Biochemist: The target is the probable tail fiber assembly protein of Acyrthosiphon pisum secondary endosymbiont phage 1: MDCNRMVIMNSVNEETYYFGQRKLAWFAGSMKKDYIEAGSWDDKAKAVPYSVYREFALNPAPIGKTLGISEKGDPIWVDIPPKTKHQLITEAEDKKSGLMQGAREVISPLQDAIDLEMATQEETQKLTAWKRYRVLLNRLDTSNAPDIDWPKKPE

The starting design is an 88-residue minibinder: MRRLSRRERRRLAEQRARRIRRLRQAAYIDEEALEELIAALKDAVEEHPEDVSPESTPAFRPGLKLYEQGRNTRGLLFSAARLIEQDA

Predicted complex (target, then binder):
């Protein structure tokens, strides 16, 4: 009786972790009823030792790797798949948009100083450099991402 | 607040998913990032349920419950985050 009580008390603080095959997701066995009631339990989920859970769920992937599944259903680190052309173009368009906004924020007050005949020589030179940068940014063709010749930001 | 177009709602969902990805990546070692991730996941499942898969809430809630009990189950929260990242 006391051994059964000790086992029960020890297991309250221990967790059996499962690795799901469908979505490469992790489950706590103590919450299995909750997952089933919600319809999210993976019926192919595989119990793993804590050392496996710690390695693959609690640590970031090594550089260049992402979480995958072996032919035996175990977690492994696999190479990150290459980005598609569409993803690369989207990332380049986002970068261009951010750089264009940053340039606007620098240029706007400098242009105001010029317009009001209040600009210093330093402000005038800075405005010219940032306007050149913005012109080069605007002309960029992102359709050849990732092969893009990003203009150098003035300083 | 005006109703958002389908295009606008999709863009905001993508922004939330990108933020969740960034926070998940930081939360492996940064406790402030983990707390921000939990708040972002809660916002996504409670305030924007139409923009996440139905699997996201049941993946999130058990992980949060165990985490609040002091259990080292942040991997479950990361799993829920990846579901939201994939669906955006």
């Amino acid at each position: 009786m006391d051994c059964n009580r000790m086992v029960i008390m020890n297991s309250v603080n221990e967790e059996t972790y499962y690795f799901g095959q469908r979505k490469l997701a992790w489950f706590a066995g103590s919450m299995k009823k909750d997952y089933i009631e919600a319809g999210s339990w993976d019926d192919k989920a595989k119990a793993v030792p804590y050392s496996v859970y710690r390695e693959f769920a609690l640590n970031p992937a090594p550089i260049g790797k992402t979480l995958g599944i072996s032919e035996k259903g175990d977690p492994i680190w696999v190479d990150i798949p290459p980005k598609t052309k569409h993803q690369l173009i989207t990332e380049a368009e986002d970068k261009k948009s951010g750089l264009m906004q940053g340039a606007r924020e620098v240029i706007s007050p400098l242009q105001d100083a010029i317009d009001l005949e209040m600009a210093t020589q330093e402000e005038t030179q800075k405005l010219t450099a940032w306007k050149r940068y913005r012109v080069l940014l605007n002309r960029l063709d992102t359709s050849n991402a990732p092969d893009i010749d990003w203009p150098k930001k003035p300083e | 607040m005006r109703r958002l177009s389908r295009r606008e709602r999709r863009r905001l969902a993508e922004q939330r998913a990108r933020r969740i990805r960034r926070l998940r990546q930081a939360a492996y070692i940064d406790e402030e990032a983990l707390e921000e991730l939990i708040a972002a996941l809660k916002d996504a499942v409670e305030e924007h349920p139409e923009d996440v898969s139905p699997e996201s809430t049941p993946a999130f809630r058990p992980g949060l419950k165990l985490y609040e009990q002091g259990r080292n189950t942040r991997g479950l929260l990361f799993s829920a985050a990846r579901l939201i990242e994939q669906d955006a």

How does it sit on the target?

Structural biologist: The model cannot place it reliably. All the structures and binding effects here are computed from a model's assessment of the interface, not measured.

Biochemist: The first round is E14R, in binder helix 1. What happens?

Structural biologist: Glu14 has no assignable contacts. Predicted affinity rises sharply, making this the baseline, the design that further substitutions build on. Arg14 lies against target Thr90 and forms a salt bridge with Asp94. Removing a negative charge near that aspartate may be what counts.

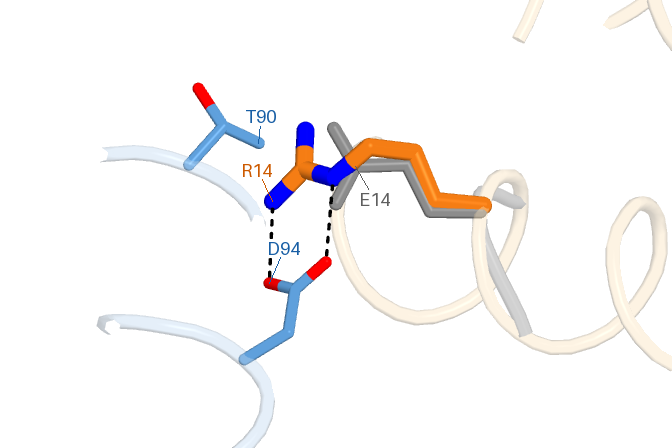
E14R near target Thr90 and Asp94, with the old binder laid onto the new pose, the old side chain gray, the new orange and target residues blue. Each close-up shows one of several predicted models, with close polar atoms joined by dashes; the text goes by what most predictions agree on, which may be fewer bonds.

Biochemist: What about G70I, in a binder loop?

Structural biologist: Gly70 makes no consistent target contact. The variant is expected to be a much weaker binder and has no reliable pose. The loop may need a backbone shape that glycine allows and branched isoleucine resists.

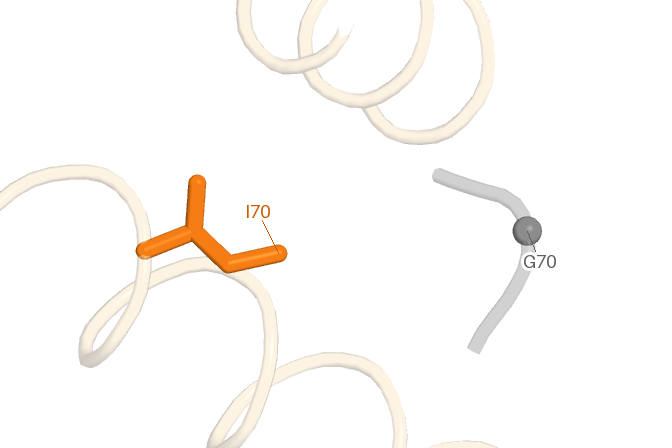
G70I, with the old binder overlaid on the new pose.

Biochemist: And L66I/L76W?

Structural biologist: Leu66, in helix 3, rests on target Met31, and Leu76, in helix 4, on target Trp26 and Phe27. Predicted affinity falls steeply, and the placement becomes uncertain. These hydrophobic sites may be sensitive to shape, though either substitution could be responsible.

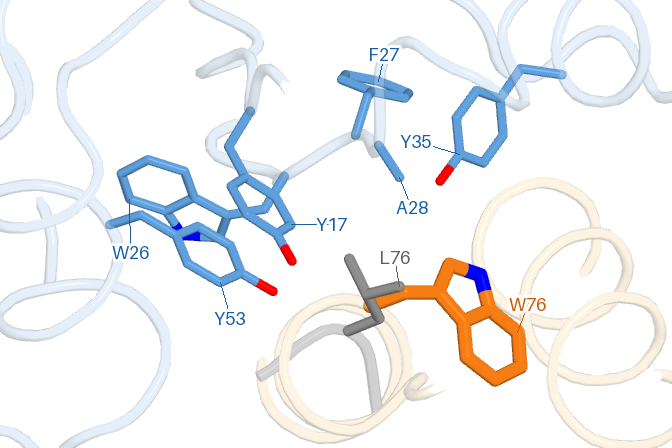
L76W among target Tyr17, Trp26, Phe27, Ala28, Tyr35 and Tyr53.

Biochemist: How does G75Y fare, also in helix 4?

Structural biologist: The Gly75 backbone hydrogen-bonds to target Tyr53. This design is far less likely to bind, by the model, and finds no dependable pose. So close an approach probably leaves no room for a ring.

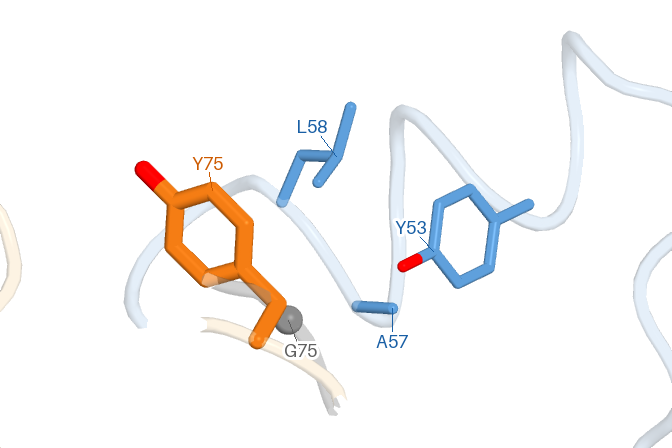
G75Y beside target Tyr53, Ala57 and Leu58.

Biochemist: What does P58A/N72D do?

Structural biologist: Pro58, in helix 3, sits against target Ala38 and Ser40, while loop residue Asn72 grazes target Tyr17. Predicted affinity rises, and both substitutions join the baseline. Ala58 only brushes target Tyr35, Ala38 and Ser40, Asp72 still grazes Tyr17, and binder Arg82 leaves target Leu67. These contacts don't explain the gain. Alanine may suit the helix better, but neither change is isolated.

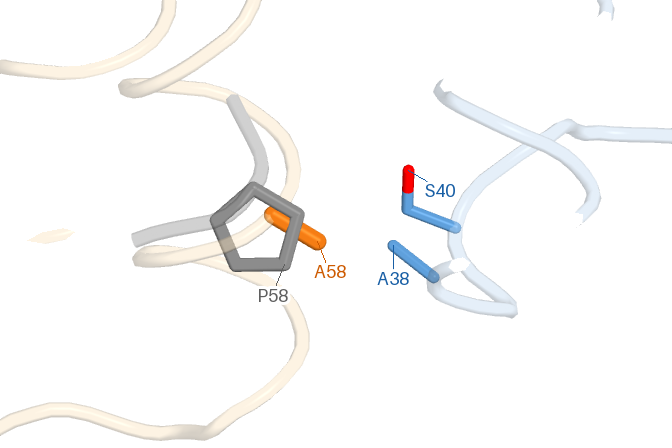
P58A beside target Ala38 and Ser40.

Biochemist: And T73A, in the same loop?

Structural biologist: Thr73 lightly touches target Tyr17 and Tyr53. Predicted affinity is about level, so the baseline stays. Ala73 has no persistent contact, suggesting those touches contribute little.

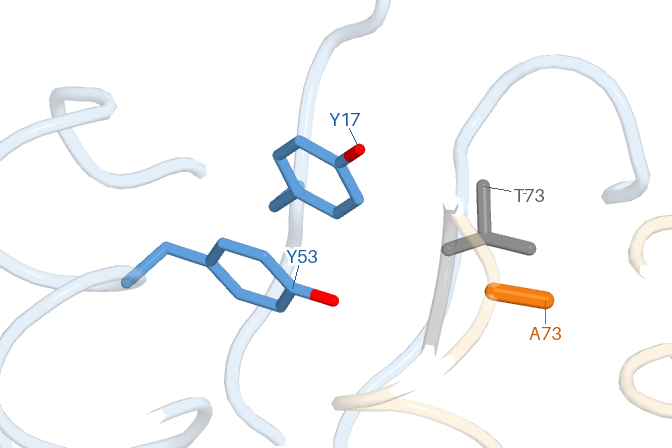
T73A near target Tyr17 and Tyr53.

Biochemist: What about R82L, in helix 4?

Structural biologist: Arg82 hydrogen-bonds to the backbone of target Lys23 and Leu24. The variant is expected to be a weaker binder. Leu82 finds no regular partner, and its side chain cannot donate hydrogen bonds, which probably explains the loss.

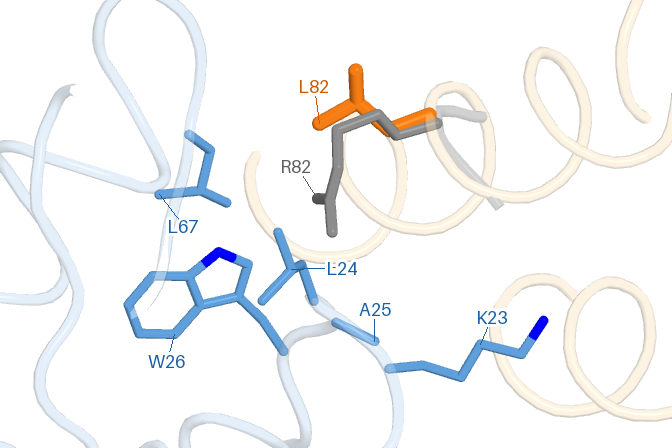
R82L with target Lys23, Leu24, Ala25, Trp26 and Leu67.

Biochemist: Suppose T73A returns as T73A/F78R?

Structural biologist: Thr73 has its light tyrosine contacts, and Phe78, in helix 4, skims target Ala57 and Leu58. Predicted affinity hardly moves. Ala73 again lacks contacts, and Arg78 hydrogen-bonds to the Ala57 backbone. Elsewhere, the binder gains contacts with target Met6 and Val7, while its Tyr28 leaves target Leu58 and Asn59, so gains and losses may cancel.

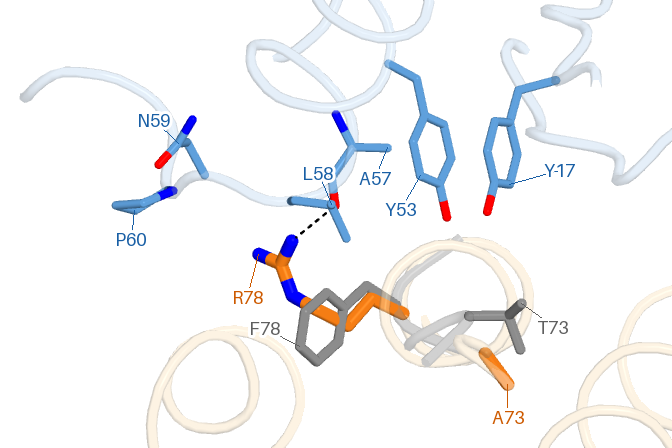
T73A/F78R with target Tyr17, Tyr53 and Ala57 through Pro60.

Biochemist: Does R74K matter?

Structural biologist: Arg74, in helix 4, just reaches target Tyr53 and Leu58. The variant is about as likely to bind, by the model. Lys74 keeps the charge and the same glancing contacts, so it seems an equivalent.

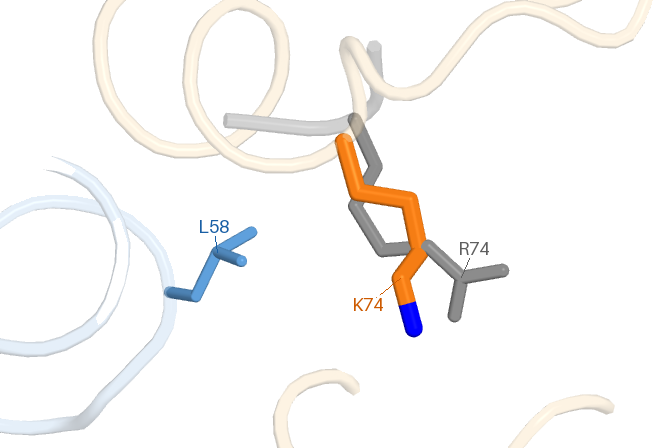
R74K beside target Leu58.

Biochemist: And Q25R/Y28F, in helix 1?

Structural biologist: Gln25 brushes target Pro60, and Tyr28 lies across Leu58, Asn59 and Pro60. Predicted affinity is essentially unchanged. Arg25 has no stable contact, while Phe28 covers the same three residues, suggesting the ring does the packing without needing the hydroxyl.

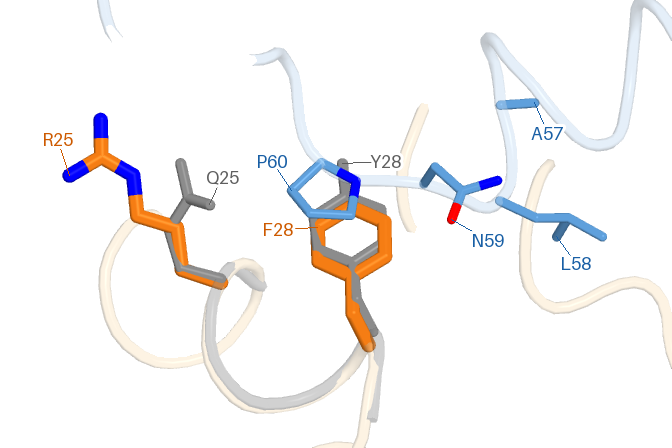
Q25R/Y28F near target Ala57, Leu58, Asn59 and Pro60.

Biochemist: How does the round with P62I go?

Structural biologist: Pro62, in helix 3, contacts target Met31 and Tyr35. The variant is expected to be a stronger binder and becomes the baseline. Ile62 keeps both contacts and adds target Asp34, while binder Glu55 meets target Ser40 and binder Arg82 regains Leu67. Isoleucine plausibly covers this largely hydrophobic patch more fully, and replacing proline may steady the helix.

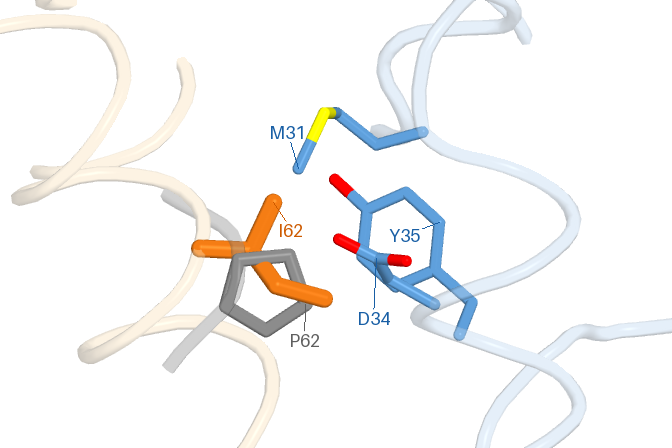
P62I against target Met31, Asp34 and Tyr35.

Biochemist: What about R71N, back in the loop?

Structural biologist: Arg71 leans on target Val12 and pairs with Glu15. Predicted affinity holds roughly steady. Asn71 only grazes target Ile8 and Met9, but a new salt bridge from binder Glu31 to target Arg5 may compensate.

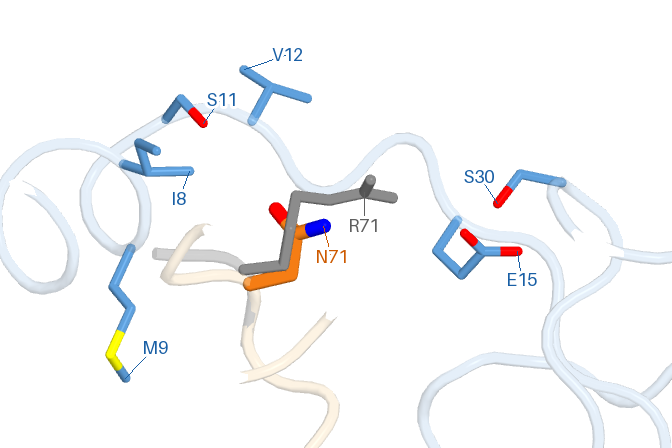
R71N with target Ile8, Met9, Ser11, Val12, Glu15 and Ser30.

Biochemist: And revisiting position 14 with R14Y?

Structural biologist: Arg14 has its contact with target Thr90 and its bridge to Asp94. Predicted affinity stays about the same, although Tyr14 merely skims target Glu91 and Asp94. The earlier gain may therefore owe more to losing glutamate than to that salt bridge.

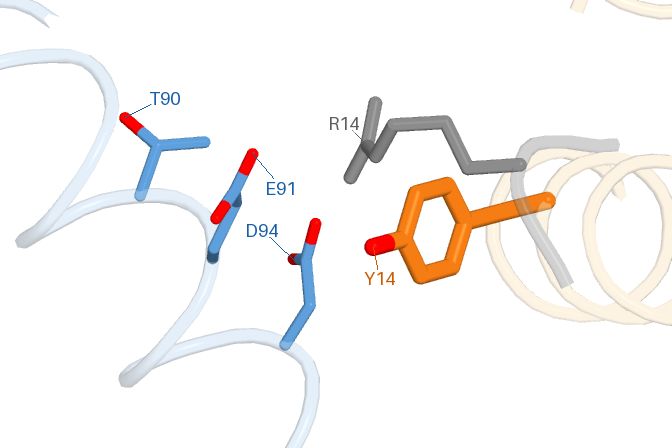
R14Y near target Thr90, Glu91 and Asp94.

Biochemist: What does K65F do, in helix 3?

Structural biologist: Lys65 rests against target Met31. The model rates binding about equally likely. Phe65 sits on Met31 too, apparently offering little beyond lysine's hydrocarbon stem.

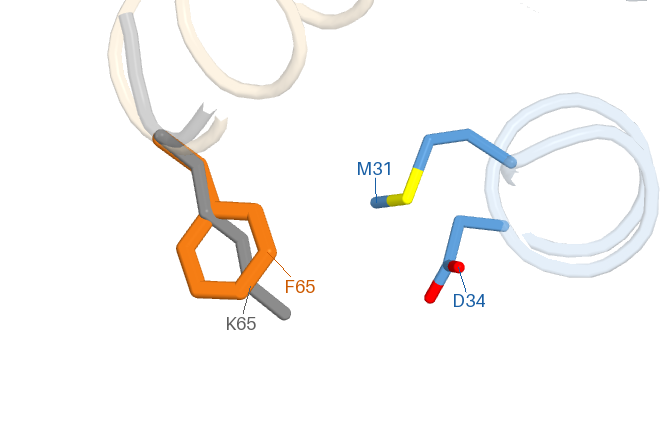
K65F beside target Met31 and Asp34.

Biochemist: And R11T/K65L?

Structural biologist: Arg11, in helix 1, lies along target Asp94 and Ser97, and Lys65 is on Met31. Predicted affinity is again similar. Thr11 touches and hydrogen-bonds to Asp94, perhaps standing in for arginine, while Leu65 scarcely reaches Met31.

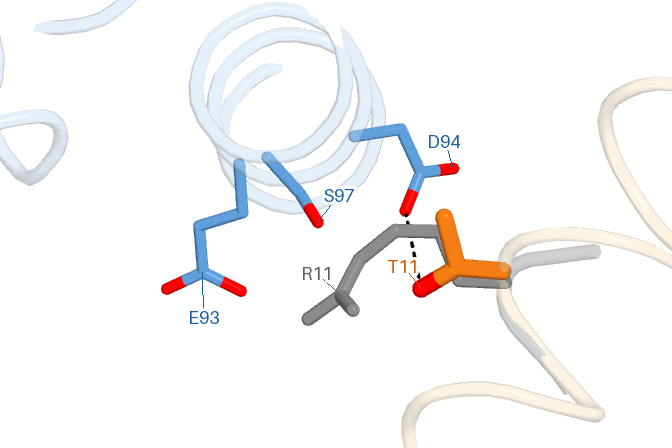
R11T near target Glu93, Asp94 and Ser97.

Biochemist: How about K65H?

Structural biologist: Starting from the same Lys65 contact with target Met31, predicted affinity shows no real shift. His65 only brushes the methionine, so this position appears tolerant.

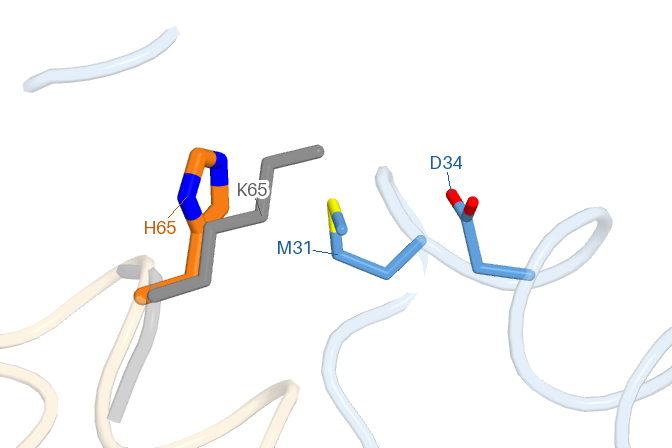
K65H beside target Met31 and Asp34.

Biochemist: And S79N, in helix 4?

Structural biologist: Ser79 sits against target Trp26 and hydrogen-bonds to its backbone. The variant is expected to bind about as well, and serine stays. Asn79 keeps both interactions and adds target Ala25, so either small polar side chain seems to suit this strand.

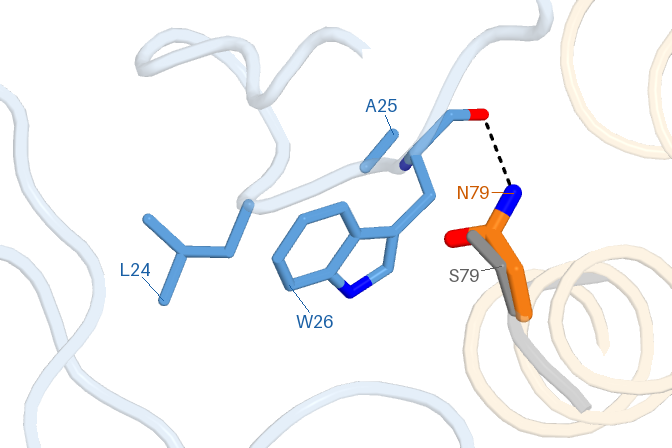
S79N alongside target Leu24, Ala25 and Trp26.

Biochemist: Which design comes out on top?

Structural biologist: The one carrying E14R/P58A/P62I/N72D, which has a confidently modelled interface and is expected to be a far stronger binder than the start: MRRLSRRERRRLARQRARRIRRLRQAAYIDEEALEELIAALKDAVEEHPEDVSPESTAAFRIGLKLYEQGRDTRGLLFSAARLIEQDA

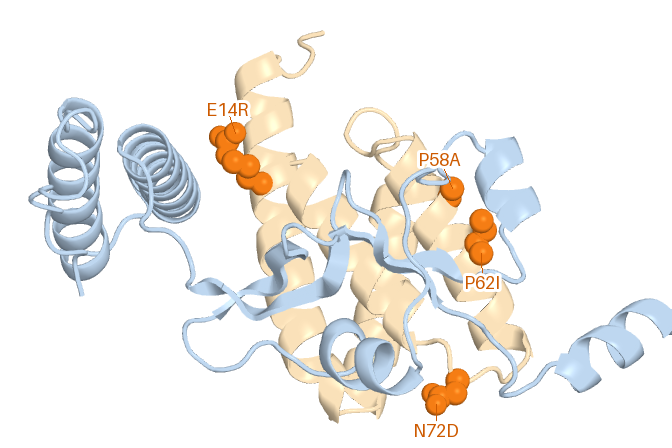
The final complex, with the target pale blue, the binder pale orange and side chains that differ from the start as orange spheres.

Biochemist: So what does this target want from a binder?

Structural biologist: The predictions favor a helix 1 that avoids negative charge opposite target Glu93 and Asp94. Binder Arg7, Arg11, Arg14 and Arg18 line that acidic patch, though Thr11 or Tyr14 is tolerated. Either tyrosine or phenylalanine at binder position 28 covers target Leu58 through Pro60.

They also favor aliphatic packing, with binder Ile62 and Leu66 around target Met31, Leu76 on target Trp26 and Phe27, and Leu83 on target Lys23 and Ala25. The target's strand backbone suits hydrogen-bonding partners: serine or asparagine at binder position 79, and arginine at 82. Binder Glu55 pairs with target Arg22 and Lys23, and the Asp72 backbone bonds to target Tyr17, though Ala58 and Asp72 are supported only as a pair.

Binder positions 65, 71, 73 and 74 accept the replacements tried without predicted gain. The predictions disfavor glutamate at 14, bulky residues in place of Gly70 or Gly75, leucine at 82, and the combination L66I/L76W.